# Mutating a nanobody against a DUF1659 protein

The target is the DUF1659 domain-containing protein from Selenomonas montiformis.

Target sequence: MATRSKATSRLILKFTEGDGAEGKAYQRSFNHFNPALTDEQIYQLGSALGALQTAHVVGIVRQDTAAIEASSPAA

Starting nanobody (numbered sequentially, without an antibody scheme): QVKLQESGGGLVQPGGSLRLSCASSVPVSSLILVGWYRQAPGKQRELVAGITSGGDTAYADSVKGRFTISRDDAKNTVFLQMNSLTTEDTAVYYCNAYLLRGNPLNNYWGQGTQVTVSS

Nothing here has been tested at the bench, so all structures and effects on binding are model predictions.

## Candidate 1: S53D and Y59F

This pair is predicted to be deleterious. Both CDR2 positions are peripheral before and after mutation: 53 grazes target H32 and F33, and 59 grazes target L52 and Q53. Adding a charge and removing a hydroxyl gains no interaction, but the contacts don't explain the loss.

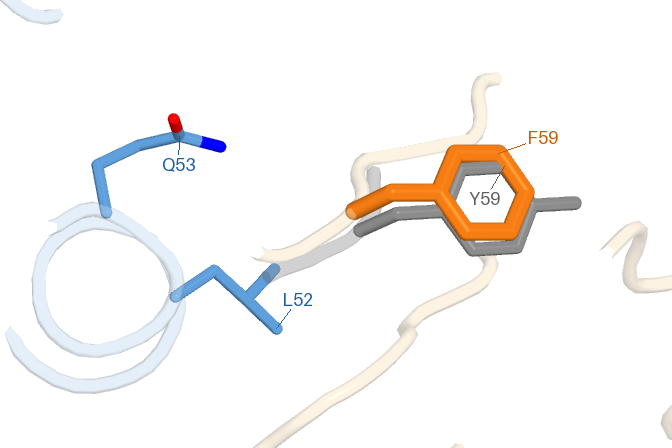
Y59F beside target L52 and Q53, with the old side chain in gray, the new one in orange and target residues in blue. Only one of the repeated predictions is pictured each time, with dashes for its possible hydrogen bonds; the text goes by what most predictions agree on, which may be fewer bonds.

## Candidate 2: A58E and L100Y

These mutations are expected to reduce affinity. In CDR2, A58 rests against target F30. Glutamate keeps that contact, reaches L52, hydrogen bonds to Q53 and forms a salt bridge with R28. In CDR3, Y100 retains leucine's contact with target L37 and adds a hydrogen bond to the N34 backbone.

However, binder N103 loses its hydrogen bond to target T38. The larger residue at 100 may disturb CDR3, though either mutation could be responsible.

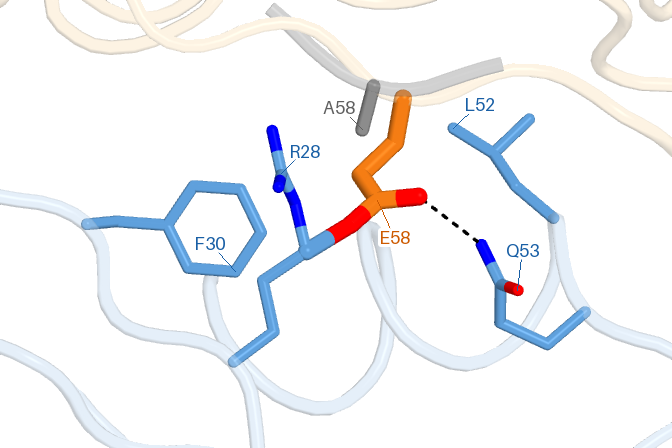
A58E with target R28, F30, L52 and Q53.

## Candidate 3: L100M and N103L

The model predicts that this CDR3 combination destabilizes the complex. M100 still meets target L37 and also reaches N34. Asparagine at 103 hydrogen bonds to target T38 and lies against Q41, whereas leucine finds no lasting partner. Losing an amide suited to those polar neighbors probably outweighs small packing gains elsewhere.

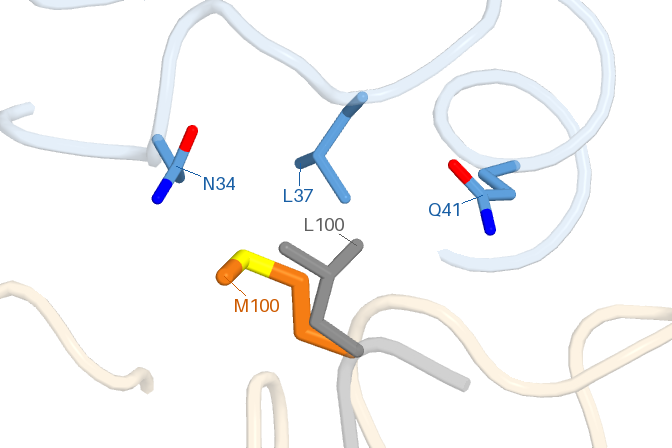
L100M among target N34, L37 and Q41.

## Candidate 4: S53Y and T57K

Together these are predicted to be severely damaging. In the parent sequence, S53 only brushes target H32 and F33, while T57 makes a backbone hydrogen bond with target R28. The variant has no reliable docked structure. Tyrosine might crowd the target strand, or lysine might be repelled by R28.

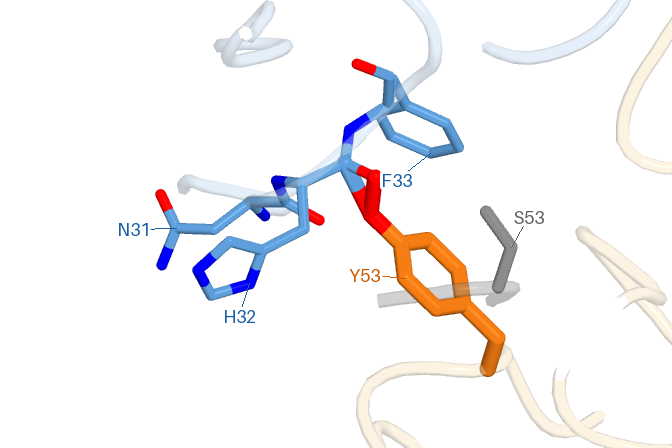
S53Y near target N31, H32 and F33.

## Candidate 5: A58S and Y98G

A large drop in affinity is expected. Y98, in CDR3, normally lies across Q44, L45 and A48 of the target helix, and A58 touches target F30. The model cannot place the variant with confidence. Glycine removes the whole side chain and may loosen CDR3, while serine puts a hydroxyl beside a nonpolar ring.

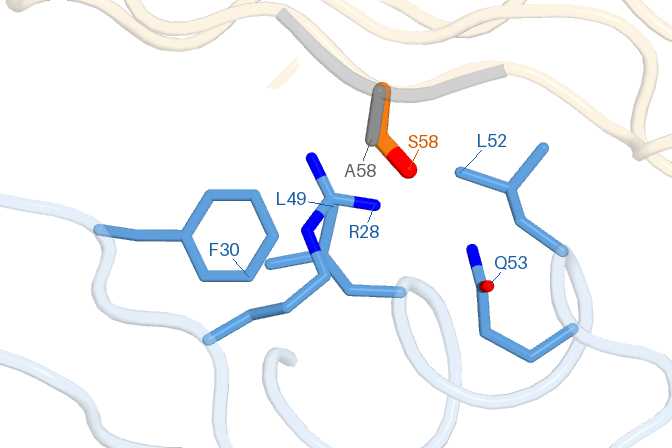
A58S laid onto the parent pose, with target R28, F30, L49, L52 and Q53.

## Candidate 6: T52R and L105R

The double arginine is predicted to be highly deleterious. T52, in CDR2, sits against target F30 and F33. L105, in CDR3, nestles among target L37, Q41, Q44 and L45, and its backbone hydrogen bonds to Q44. No convincing pose remains, plausibly because long, charged side chains suit these largely nonpolar sites poorly.

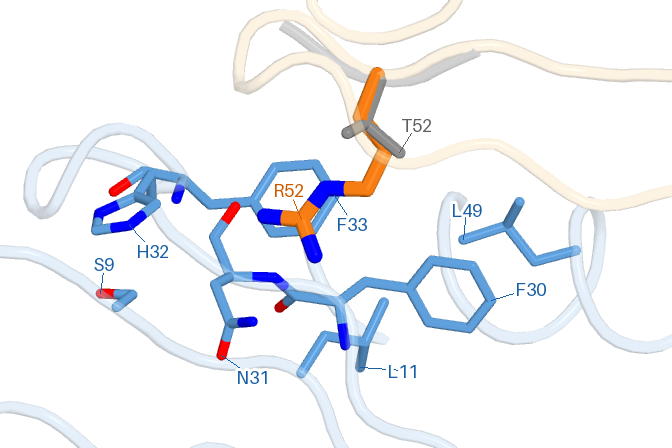
T52R superimposed on the parent pose, among target S9, L11, F30, N31, H32, F33 and L49.

## Candidate 7: L33R and L100Y

The prediction is strong destabilization of the complex. Binder L33, in CDR1, meets target L45 and L49, and L100 meets target L37. The mutant's orientation is too uncertain to assign contacts. Burying arginine against leucines is a likely cost, and the bulkier Y100 may contribute.

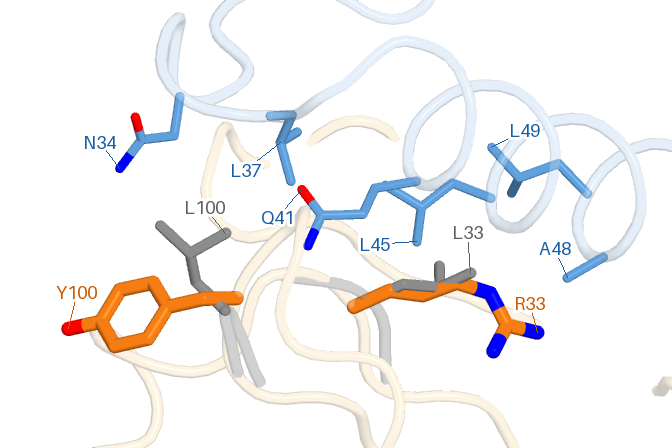
L33R and L100Y mapped onto the parent pose, with target N34, L37, Q41, L45, A48 and L49.

## Candidate 8: Y98R and L100G

Affinity is expected to fall with this pair. Where tyrosine covers target Q44, L45 and A48, arginine only skims A48, and G100 all but lets go of target L37. Binder I32 picks up L37, but the hydrogen bond from binder N103 to target T38 disappears. Thinner CDR3 packing is a reasonable explanation.

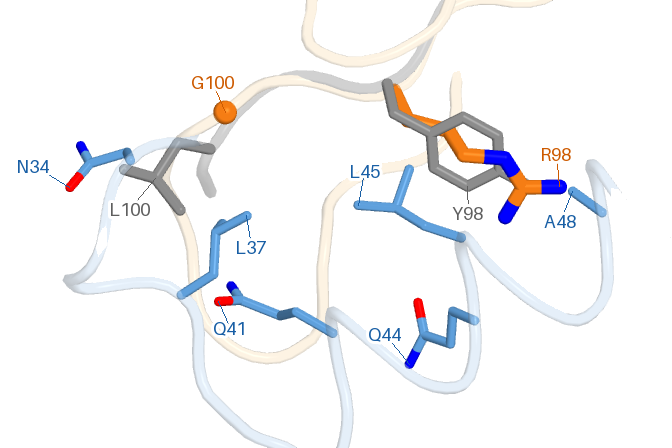
Y98R and L100G with target N34, L37, Q41, Q44, L45 and A48.

## Candidate 9: I32L and L105Y

This candidate is predicted to be very damaging. I32, in CDR1, contacts target F33 and L45 in the parent, and L105 reaches L45 too. The variant yields no trustworthy pose. Exchanging isoleucine for leucine only moves a branch, so suspicion falls more on fitting a tyrosine ring beside target Q41 and Q44.

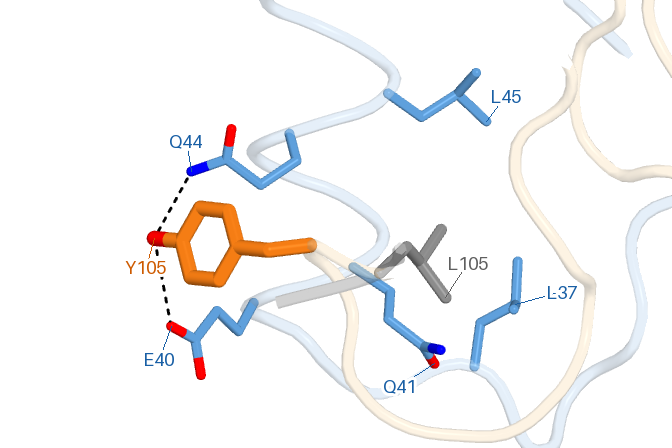
L105Y beside target L37, E40, Q41, Q44 and L45.

## Candidate 10: P104Y and L105G

These neighboring CDR3 mutations are expected to reduce affinity sharply. P104 hardly reaches target Q44, but L105 is well seated against the helix, and the model finds no dependable arrangement once both are replaced. Removing the leucine side chain probably leaves a gap, and trading proline away while adding glycine may make the loop floppier.

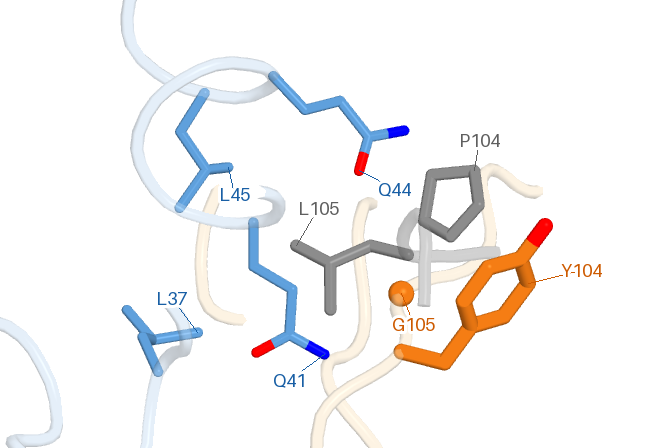
L105G and P104Y overlaid on the parent pose, with target L37, Q41, Q44 and L45.

## Candidate 11: S53G and L105I

The predicted effect is strongly deleterious. Neither serine's light touch on target H32 and F33 nor leucine's packing on the helix can be followed into the variant, whose placement is uncertain. Isoleucine branches closer to the backbone, so site 105 may be sensitive to shape. Glycine could also be unsettling CDR2.

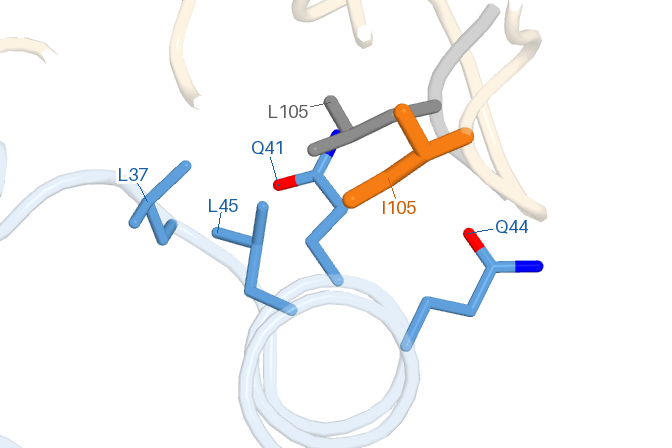
L105I among target L37, Q41, Q44 and L45.

## Candidate 12: T57Y and A58D

This CDR2 pair is predicted to be beneficial, and it becomes the parent sequence. Y57 gives up threonine's backbone hydrogen bond to target R28 and merely brushes F30. D58 keeps alanine's contact with target F30, adds L52, forms a salt bridge with R28 and hydrogen bonds to Q53. Nearby, binder D56 gains a further hydrogen bond to target N31, and T52 reaches target L49.

An acid pairing with R28 probably drives the gain. Glutamate makes similar contacts in candidate 2, but L100Y accompanies it there, so the comparison doesn't establish that aspartate is the better acid.

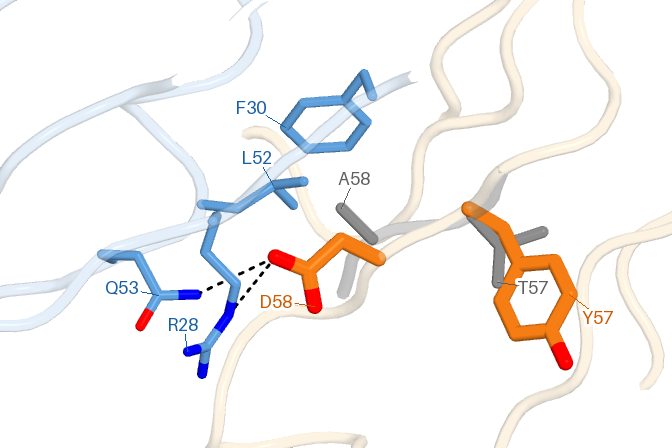
A58D and T57Y with target R28, F30, L52 and Q53.

## Candidate 13: D56G and D58A

Removing both acids is predicted to destabilize the complex greatly. In the new parent, D56 lies on target F30 and hydrogen bonds to N31, while D58 engages target R28 and Q53. Without them, no credible pose emerges. The starting design already docks with A58, which suggests that D56 matters, although Y57 is now present too.

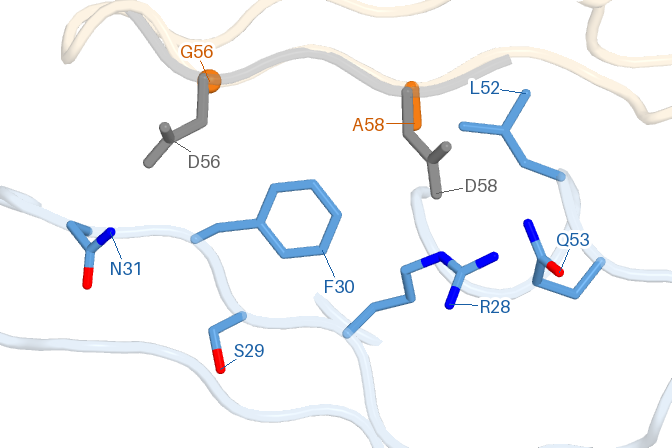
D58A and D56G laid onto the parent pose, with target R28, S29, F30, N31, L52 and Q53.

## Candidate 14: L33F and L100Y

Here affinity is expected to drop substantially. The rings keep the leucines' partners: target L45 and L49 for position 33, and target N34 and L37 for 100. Yet binder Y98 loses target A48, and binder N103 loses target E40 and its hydrogen bond to T38. The extra bulk may push neighboring residues out of place.

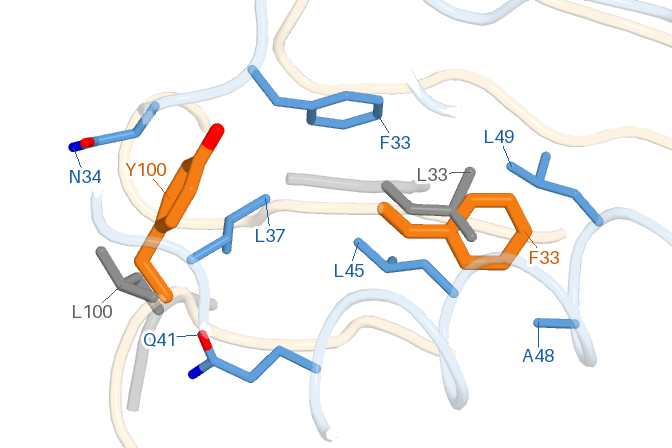
L100Y and L33F with target F33, N34, L37, Q41, L45, A48 and L49.

## Candidate 15: N103S and L105F

The model predicts heavy damage from this combination. F105 preserves leucine's contacts with target Q41, Q44 and L45, including the backbone hydrogen bond. S103, however, keeps no steady hold on target T38, E40 or Q41, and binder Y98 slips off target Q44. Serine may be too short to replace asparagine, and the ring may fit less well than its contacts suggest.

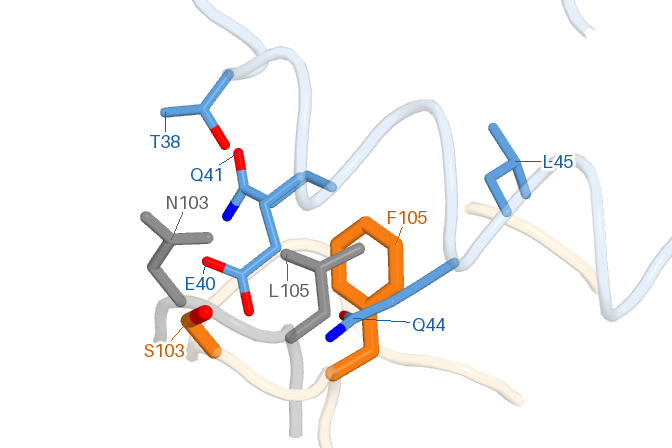
L105F and N103S near target T38, E40, Q41, Q44 and L45.

## Candidate 16: Y98D and P104L

This pair is predicted to be neutral, and the parent sequence is kept. D98 retains target L45 but loses Q44 and A48, while position 104 trades a glancing contact with target Q44 for one with Q41.

Hydrogen bonds shift as well. Binder G102 loses its bond to target Q41, and binder N103 switches from T38 to Q41. Binder Y59 and D61 gain bonds to target Q53 and T54, respectively. These exchanges may balance out, so tyrosine at 98 appears replaceable in this setting.

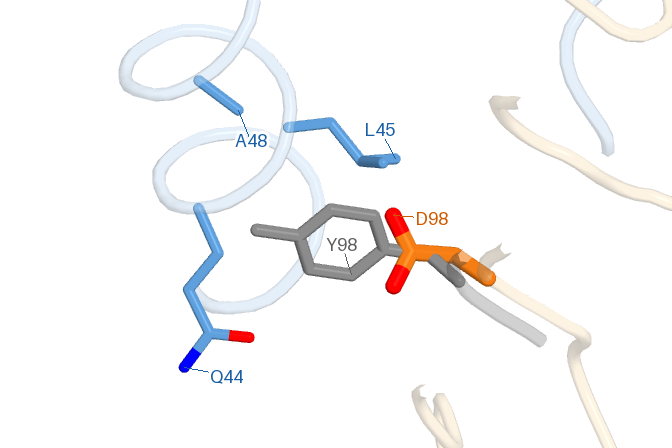
Y98D beside target Q44, L45 and A48.

## Candidate 17: I32L and G102T

These mutations are expected to enhance affinity, and both are carried forward. L32 keeps target L45 and exchanges F33 for L37. T102 preserves glycine's backbone hydrogen bond to target Q41. Binder N103 settles against target T38 while leaving E40, and Y98 loses target Q44.

Leucine may fit the nonpolar patch better, or threonine may stiffen CDR3, but their effects can't be separated. The presence of I32L here also points toward L105Y as the problem in candidate 9.

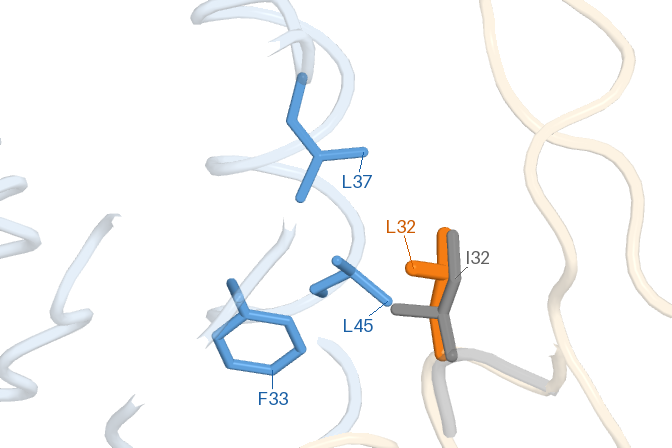
I32L with target F33, L37 and L45.

## The resulting design

Candidate 17 is the best overall. It carries I32L, T57Y, A58D and G102T, has a confidently modelled interface, and is predicted to bind much better than the starting nanobody.

Final sequence: QVKLQESGGGLVQPGGSLRLSCASSVPVSSLLLVGWYRQAPGKQRELVAGITSGGDYDYADSVKGRFTISRDDAKNTVFLQMNSLTTEDTAVYYCNAYLLRTNPLNNYWGQGTQVTVSS

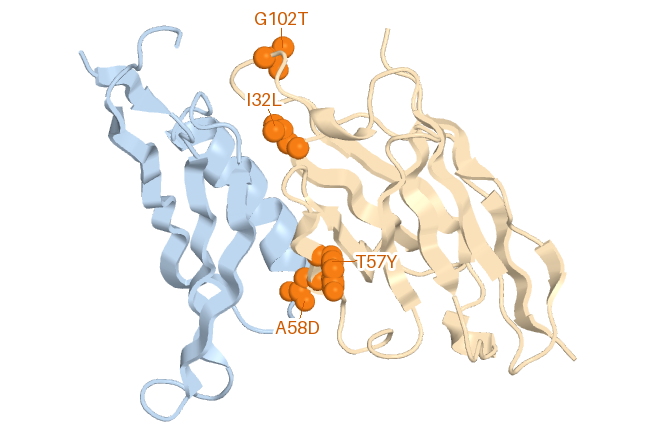
The final complex, with the target in pale blue, the binder in pale orange and side chains that differ from the start as orange spheres.

## What this target wants from a binder

The predictions favor medium-sized aliphatic side chains over target L37, L45 and L49, supplied by leucines at binder positions 32, 33, 100 and 105. Framework L47 covers target L52, and a compact T52 on the binder fits against target F30, F33 and L49.

Around that core, they favor specific polar partners: D56 for target N31, an acid at 58 for target R28 and Q53, and N103 for target T38. The backbones at binder 102 and 105 hydrogen bond to target Q41 and Q44. Binder Y98 covers target L45 and A48, but seems more negotiable.

The predictions argue against arginine at binder 33, 52 or 105, aromatic rings at 33, 100 or 105, and stripping contact residues down to glycine. Every candidate that replaces L105 fares much worse. Since all mutations come in pairs, these preferences are inferred from patterns rather than isolated one residue at a time.